# A nanobody against 6-carboxy-5,6,7,8-tetrahydropterin synthase

Target, bacterial 6-carboxy-5,6,7,8-tetrahydropterin synthase: MPYELKIETAFAAAHNLLNYCGQCENLHGHNWKIEIYVQGSELDKSGMLIDFKILKDHTNTILDVLDHTYLNELPIFTDKSPSSELIAEYIFIELEKMLSELPVQVKKIVAWESEKAAASFFR

Starting nanobody, with both chains numbered sequentially as shown: QVQLVESGGGLVQPGGRLRLSCAASGFTFIRSLMQWYRQSPGTERELVAAIIVYLGATDYGDSVKGRFTISRDNAKTTVYLEMNSLKPEDTATYYCSAKQRGKRYWGRGTQVTVSS

Predicted structure:
């Protein structure tokens, strides 16, 4: 697919990792930087794969629920460890659903839990 | 300005049913976590049910699982709480809450009384 778009955004939240021994077993917070890659081969009549405003609006619908929360208490993470991996997967799956009517694909979601550590989800 | 207006409370016999509504305005409803809380005098507020509006994903407090159902109507920006098999222990003021990007808003509450 010849075209790829990238956006970056962020949210801050707290979490616990279930069944983990160490510092992450206790409540702590991160500022997650989120990178979103979408791809496709079909441009609209304005020459865009997707309008960045539309992509950002869908992304914000997902992230506004996560931002400034205790992730473990959200319905989507019931009985799950809301790790950076699961956060990336959640964003991927939900954005994929929101874009399903458009000729674009979510390529990859990258969730940076710090400046030097990230988890990705892709198909 | 954010508004959350609860309705549908009242007096009901044990085993009865009620449906609460929460009409929401003044924020982006689809991007919110909507919740029902309840509080009896002398107690802390207790989470009853939650829904992620855009997704429809729900969760419930242990004491109400299987008896209560939270739902929403995106067109009316309204959340509902269907309460079945009501018990005297369900007697409380029920509050609608909206949470978006760390800001939490509360309605004024509606009274539910379960008594013979």
């Amino acid at each position: 697919m010849p075209y790829e778009l990238k956006i970056e955004t962020a949210f801050a939240a707290a979490h616990n990792l279930l069944n983990y021994c160490g510092q992450c077993e206790n409540l702590h917070g991160h500022n997650w930087k989120i990178e979103i890659y979408v791809q496709g081969s079909e441009l609209d009549k304005s020459g865009m794969l997707i309008d960045f405003k539309i992509l950002k609006d869908h992304t914000n619908t997902i992230l506004d629920v996560l931002d400034h929360t205790y992730l473990n208490e959200l319905p989507i993470f019931t009985d799950k460890s809301p790790s950076s991996e699961l956060i990336a997967e959640y964003i991927f799956i939900e954005l994929e659903k929101m874009l399903s009517e458009l000729p674009v694909q979510v390529k990859k979601i990258v969730a940076w839990e710090s400046e030097k550590a990230a988890a990705s989800f892709f198909r | 300005q954010v508004q959350l207006v609860e309705s549908g409370g009242g007096l009901v016999q044990p085993g009865g049913r009620l449906r609460l509504s929460c009409a929401a305005s003044g924020f982006t409803f689809i991007r919110s976590l909507m919740q029902w809380y309840r509080q009896s005098p002398g107690t802390e507020r207790e989470l009853v049910a939650a829904i992620i509006v855009y997704l429809g994903a729900t969760d419930y407090g242990d004491s109400v699982k299987g008896r209560f159902t939270i739902s929403r109507d995106n067109a009316k920006t309204t959340v509902y709480l269907e309460m079945n098999s009501l018990k005297p222990e369900d007697t409380a003021t029920y509050y609608c809450s909206a949470k978006q990007r760390g800001k939490r808003y509360w309605g004024r509450g509606t009274q539910v009384t379960v008594s013979s």

Every structure and every binding outcome described here was computed, not measured.

## CDR1 and CDR2 against the acidic helix and the Pro75 loop

When R31N + I52M + L55W was introduced into the parent sequence, here the starting design, predicted binding declined. Arg31 in CDR1 had formed salt bridges with the target's Asp57 and Asp64, Ile52 in CDR2 had sat against Val65, Pro75 and Ile76, and Leu55 had rested on Glu94. The variant could not be placed reliably, so its new contacts are unknown. Asparagine's lack of charge probably hurt, but three mutations came together. The parent sequence stayed.

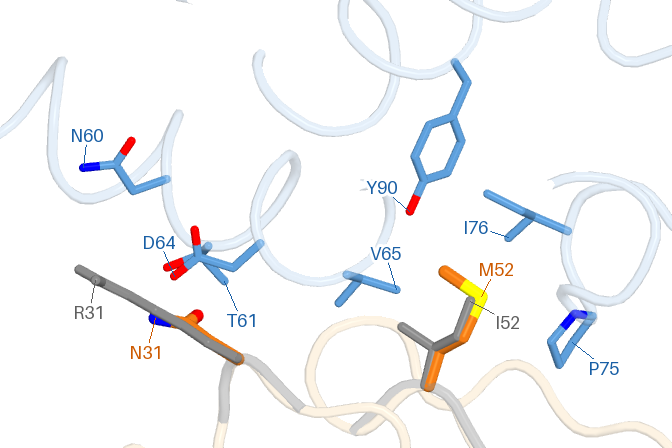
R31N and I52M laid onto the earlier design's pose, near the target's Asn60, Asp64, Val65 and Pro75; old side chains are gray, new ones orange and target residues blue. Throughout, dashed lines are the polar contacts of just the one model drawn; the text follows the consensus of the predictions, so the two can differ.

The next design, I52T + L55H + R101K, lowered predicted binding relative to the same parent sequence. Besides the two CDR2 positions, it altered Arg101 in CDR3, whose side chain had bridged the target's Asp64 and Asp67. Again the model offered no dependable pose. Threonine is more polar than isoleucine and so probably a poorer partner for Val65 and Ile76, though the separate effects cannot be told apart. The starting design was kept.

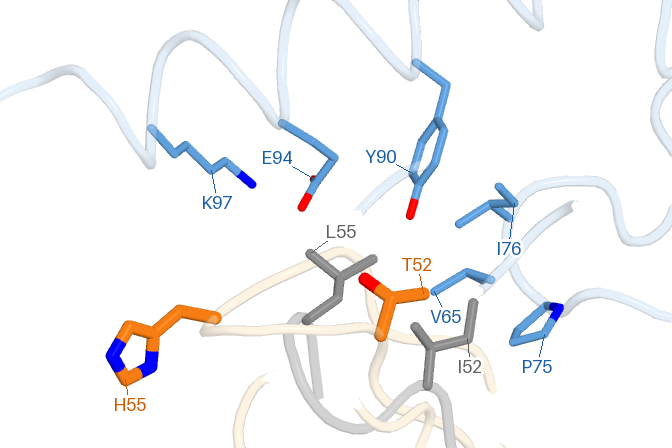
I52T and L55H, with the target's Val65, Pro75, Ile76, Tyr90 and Glu94.

By the model's reckoning, the A50M + I52F + K99Y variant was a weaker binder than the parent sequence. Ala50 had only grazed the target's Pro75, and Lys99 in CDR3 had lightly met His68 and Thr69, while Ile52 held the nonpolar patch. The new placement was uncertain. Added bulk at positions 50 and 52 may have been hard to fit, but no single mutation can be blamed. The parent sequence was unchanged.

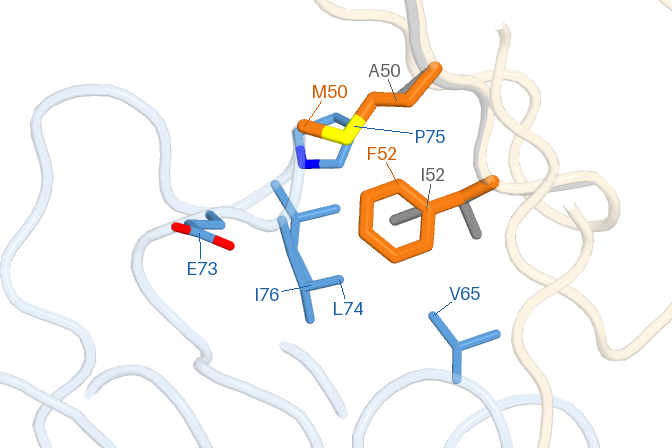
A50M and I52F laid onto the earlier design's pose, near the target's Val65, Leu74, Pro75 and Ile76.

In the presence of R31Q alone, predicted binding to the target appeared diminished. Arg31 had paired with Asp57 and Asp64, lain against Asn60 and Thr61, and hydrogen-bonded to Thr61. Glutamine is polar but neutral, so it cannot form those salt bridges, which is the likeliest reason for the loss. The pose itself was not trustworthy. The starting design remained the parent sequence.

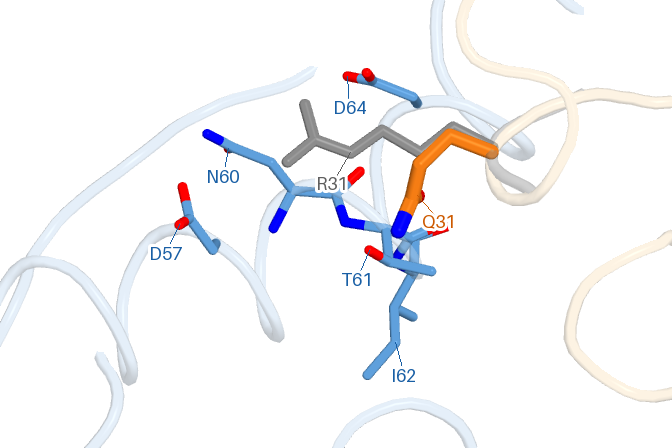
R31Q laid onto the earlier design's pose, near the target's Asp57, Asn60, Thr61 and Asp64.

When R31L + Y54L + T58A was introduced into that parent sequence, predicted binding declined. Tyr54 in CDR2 had reached Thr61, Ile62, Val65, Glu94 and Met98 and hydrogen-bonded to Tyr90; Thr58 had made only slight contact with Pro75. No reliable pose came back. Leucine at position 31 again removed the positive charge facing two aspartates, a probable contributor, but the shares of the three mutations are unknown. The design was dropped.

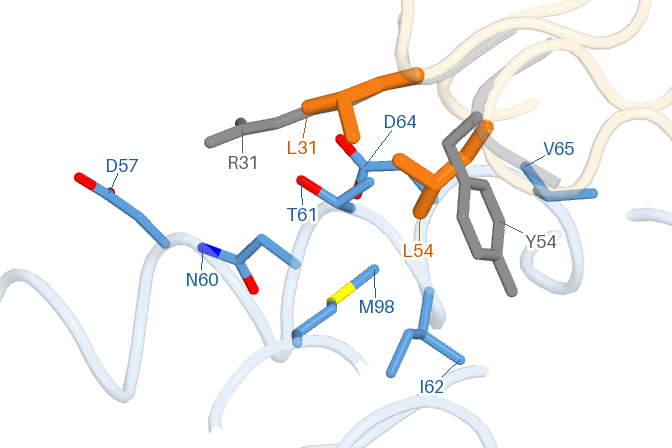
R31L and Y54L laid onto the earlier design's pose, near the target's Asp57, Thr61, Ile62, Asp64 and Met98.

A design with I30L + R31P + I52F also lowered predicted binding. Ile30 had merely brushed the target's Thr61, whereas Arg31 and Ile52 carried the larger contacts already described. Proline cannot supply the charge that Asp57 and Asp64 had met, which probably mattered, although the uncertain pose and the joint changes leave the cause open. The parent sequence was still the starting design.

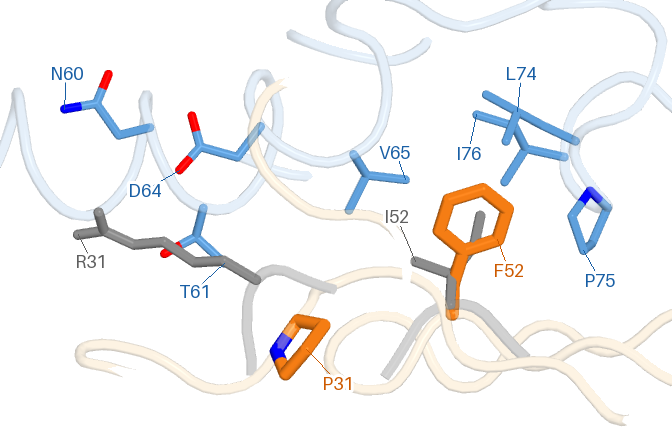
I52F and R31P laid onto the earlier design's pose, near the target's Asn60, Asp64, Val65, Pro75 and Ile76.

## CDR2 position 55 and its neighbors

By the model's reckoning, the L55W variant was a far stronger binder than the parent sequence. Leu55 had touched only Glu94. Trp55 also covered Ile62, Val65, Ile76 and Tyr90, and its side chain hydrogen-bonded to the backbone of Ile62. Tyr54 gave up Val65 and its hydrogen bond to Tyr90, while Ile30 settled against Thr61 and Ala57 against Pro75. The large aromatic surface probably outweighed what Tyr54 lost. L55W became the new parent sequence.

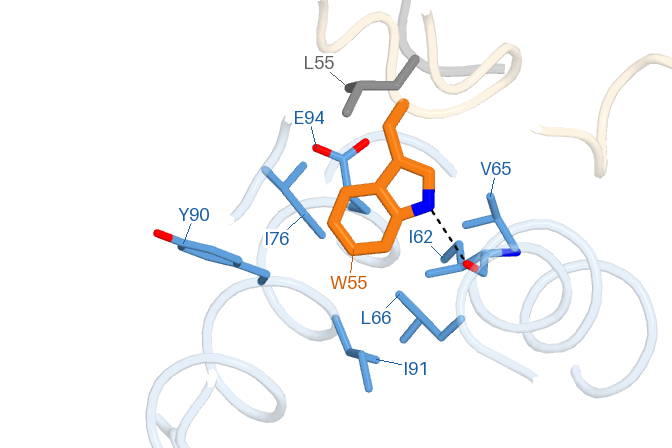
L55W, with the target's Ile62, Val65, Ile76, Tyr90 and Glu94.

In the presence of I52L + A57S + T58V, predicted binding appeared far weaker than that of the Trp55 parent sequence. There, Ile52 had lain against Val65, Leu74, Pro75 and Ile76, and Ala57 against Pro75, with Thr58 at the margin. Because the pose was unreliable, the contacts do not explain so large a drop from such modest changes, nor which one caused it. The Trp55 design was retained.

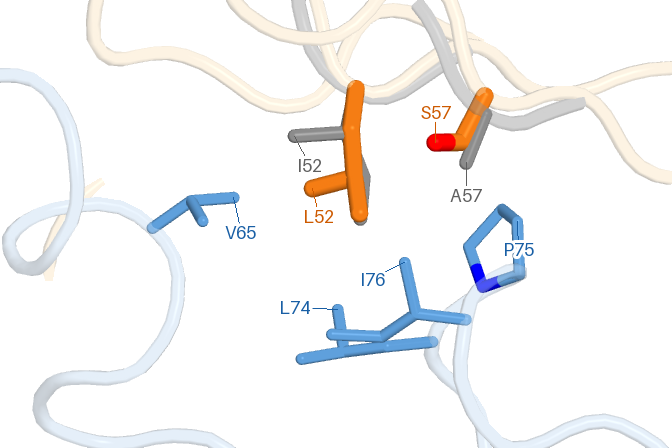
I52L and A57S laid onto the earlier design's pose, near the target's Val65, Leu74, Pro75 and Ile76.

When W55S + A57V + R104T was introduced into the Trp55 parent sequence, predicted binding improved. Ser55 kept only a light touch on Glu94, and Ile30 left Thr61. Tyr54 regained Val65 and its hydrogen bond to Tyr90 and added contact with Glu94. Val57 stayed against Pro75, and position 104 in CDR3 had no steady target contact before or after. The contacts do not fully explain the gain, and no one mutation can claim it. This triple mutant became the parent sequence.

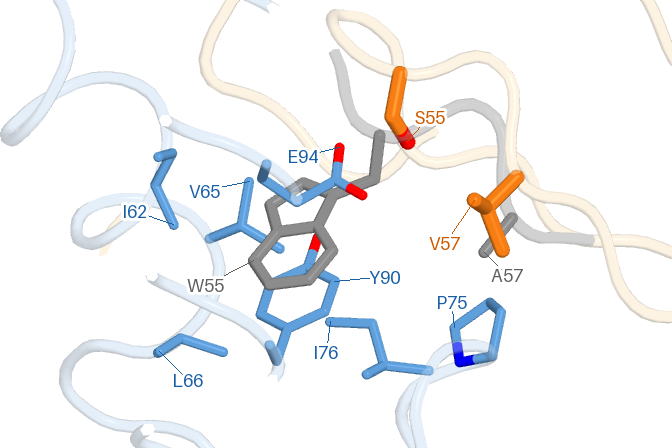
W55S and A57V, with the target's Ile62, Val65, Pro75, Tyr90 and Glu94.

## CDR2 positions 54 and 57

Here Y54S, made alone, raised predicted binding over the triple mutant. Tyr54 had made broad contact with Thr61, Ile62, Val65, Glu94 and Met98, plus its hydrogen bond to Tyr90; Ser54 only grazed Thr61 and Met98. In exchange, neighboring Ser55 hydrogen-bonded to Tyr90 and rested on Glu94, and Ile30 returned to Thr61. The smaller side chain may have given Ser55 room to engage. Y54S was carried forward.

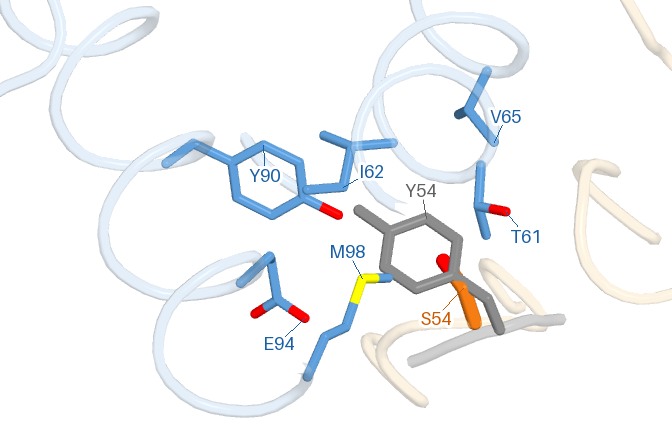
Y54S, with the target's Thr61, Ile62, Val65, Tyr90, Glu94 and Met98.

By the model's reckoning, the S55L + V57L + T58A variant was a far weaker binder than the Ser54 parent sequence. Ser55 had been bonded to Tyr90 and in contact with Glu94, and Val57 had covered Pro75. Leucine at position 55 cannot form a side-chain hydrogen bond, which may have contributed, but the pose was unreliable and the mutations were not separated. The parent sequence stayed.

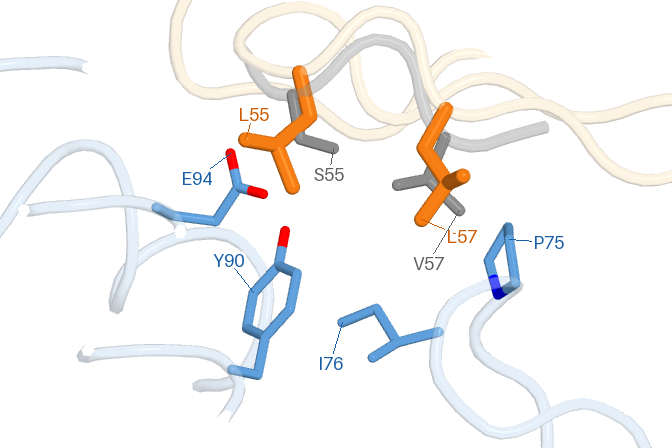
S55L and V57L laid onto the earlier design's pose, near the target's Pro75, Ile76, Tyr90 and Glu94.

In the presence of V57A alone, predicted binding appeared about unaffected. Val57's contact with Pro75 shrank to a light touch on Pro75 and Ile76, and Ser55 lost its hydrogen bond to Tyr90. Both residues are small and nonpolar, which may be why the exchange was tolerated. With no clear gain, the mutation was not adopted.

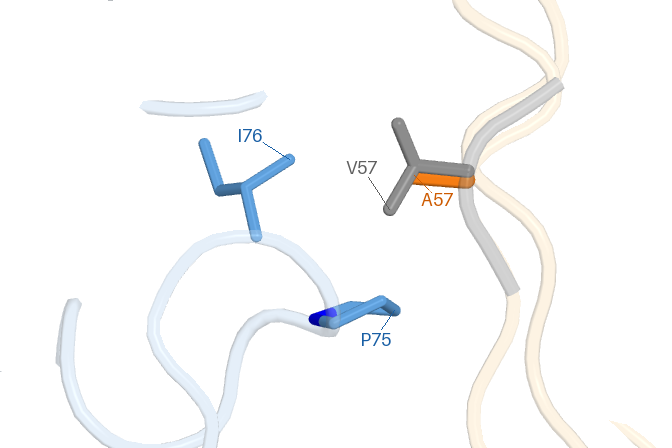
V57A, with the target's Pro75 and Ile76.

When S54F + V57A + T104E was introduced into the Ser54 parent sequence, predicted binding held about steady. Phe54 spread over Thr61, Ile62, Val65, Glu94 and Met98. Against that, Ile30 lost Thr61, Ile52 lost Ile76, and Ser55 lost its bond to Tyr90, as it had with V57A alone. Position 104 still had no steady contact. The new aromatic surface was probably offset by these losses. The parent sequence was kept.

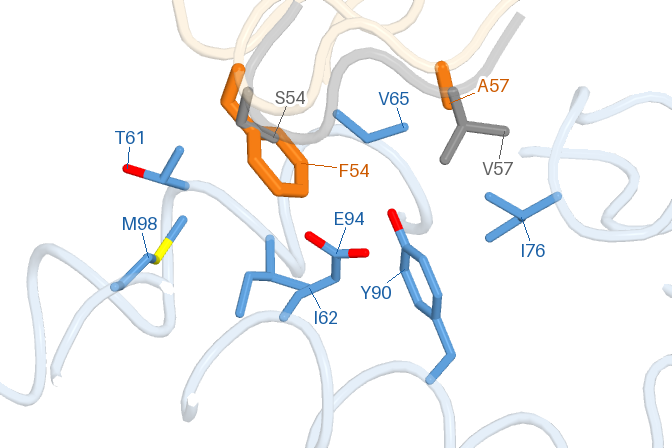
S54F and V57A, with the target's Thr61, Ile62, Val65, Ile76, Tyr90 and Met98.

## Position 55 beside Tyr90 and Glu94

Here S55R lowered predicted binding by a wide margin. Serine had hydrogen-bonded to Tyr90 and lain against Glu94. Arginine's positive charge might have been expected to suit Glu94, yet the model found no reliable pose, and the known contacts do not explain the size of the drop. The Ser55 parent sequence remained.

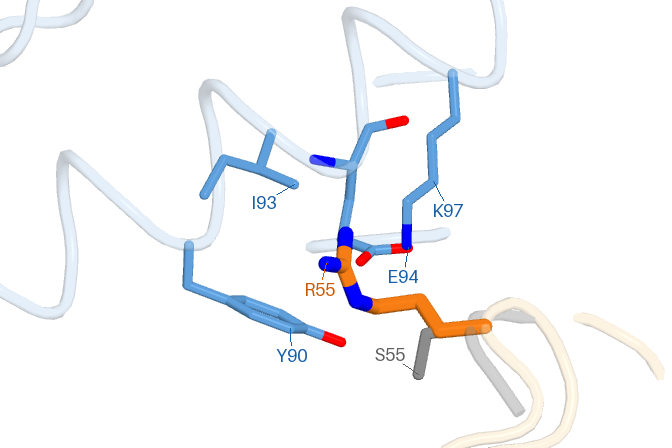
S55R laid onto the earlier design's pose, near the target's Tyr90, Ile93, Glu94 and Lys97.

By the model's reckoning, the R31H + A50S + S55R variant was likewise a far weaker binder than the parent sequence. It altered Arg31 at the aspartates, Ala50 at the edge of Pro75, and Ser55. No dependable pose emerged. Since S55R alone had brought a large drop, that mutation probably accounts for much of this one, and the other two cannot be judged. Nothing was carried forward.

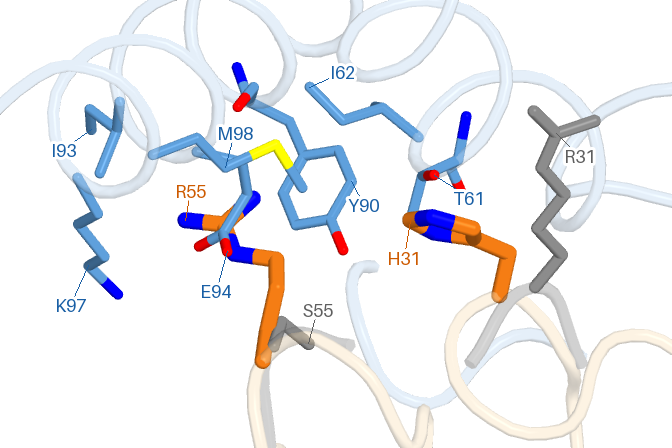
R31H and S55R laid onto the earlier design's pose, near the target's Thr61, Tyr90, Glu94 and Lys97.

In the presence of S55N, predicted binding appeared about unaffected. Asparagine kept the hydrogen bond to Tyr90 and the contact with Glu94, and added a hydrogen bond to Glu94; Val57 also reached Ile76. Like serine, asparagine is polar and uncharged, which probably explains the tolerance. The parent sequence kept its serine.

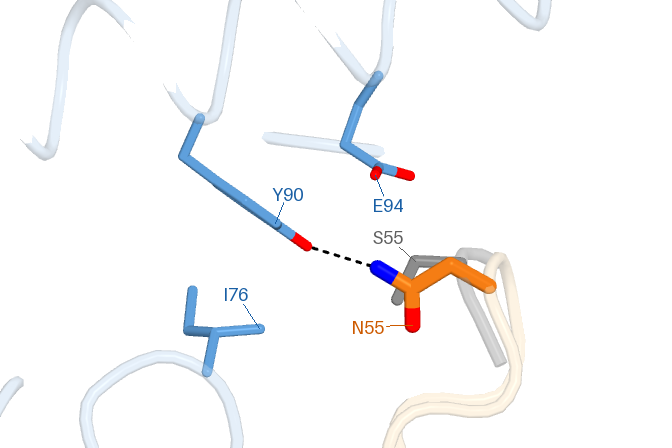
S55N, with the target's Ile76, Tyr90 and Glu94.

When S55M was introduced into the same parent sequence, predicted binding declined sharply. Methionine still lay against Glu94, and Val57 again gained Ile76, but the hydrogen bond to Tyr90 was gone. That loss alone is not a sufficient explanation, because V57A lost it too at little cost. A nonpolar side chain beside charged Glu94 may have added to the penalty. The mutation was rejected.

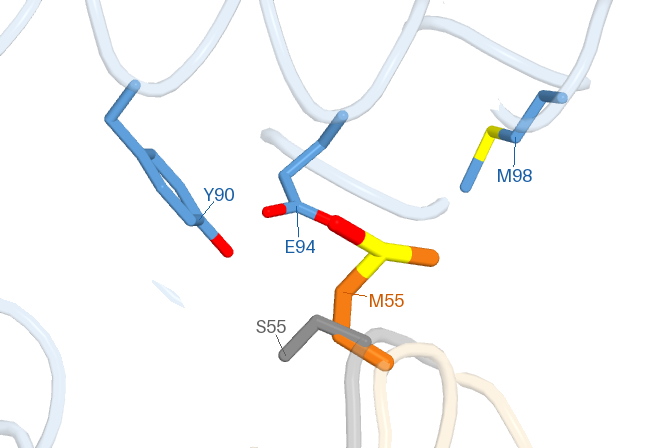
S55M, with the target's Tyr90, Glu94 and Met98.

The best design overall was therefore the Y54S variant, which differs from the start by Y54S + L55S + A57V + R104T and is predicted to bind far better: QVQLVESGGGLVQPGGRLRLSCAASGFTFIRSLMQWYRQSPGTERELVAAIIVSSGVTDYGDSVKGRFTISRDNAKTTVYLEMNSLKPEDTATYYCSAKQRGKTYWGRGTQVTVSS

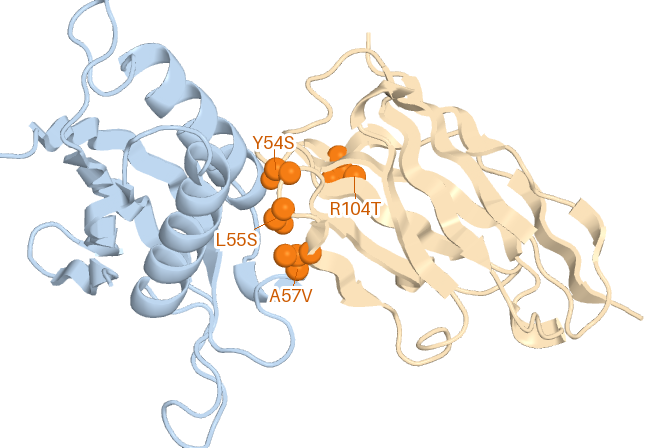
The whole final complex, with the target pale blue, the binder pale orange and the side chains that differ from the start shown as orange spheres.

## What this target wants from a binder

The predictions favor a positive charge at binder position 31, facing the target's Asp57 and Asp64. Glutamine alone weakened binding there, and asparagine, leucine, proline and histidine appeared only in losing combinations. Arg101 plays a similar part in CDR3, bridging Asp64 and Asp67, though it was tested only once, as lysine among other changes. Beside it, Gly102 contributes through its backbone, bonded to that of Asp67.

Position 52 meets the nonpolar patch of Val65, Pro75 and Ile76. Isoleucine is the safe choice: methionine, threonine, phenylalanine and leucine all sat in losing designs, but never alone. Position 57, against Pro75, accepts valine or alanine about equally.

Position 55 depends on its neighbor. Tryptophan did well beside Tyr54, whereas beside Ser54 the predictions favor a small, uncharged polar residue, serine or asparagine. Arginine and methionine are best avoided there, and leucine probably so. Position 54 itself can be small, and phenylalanine was tolerated in combination, so extra contact there did not guarantee stronger predicted binding.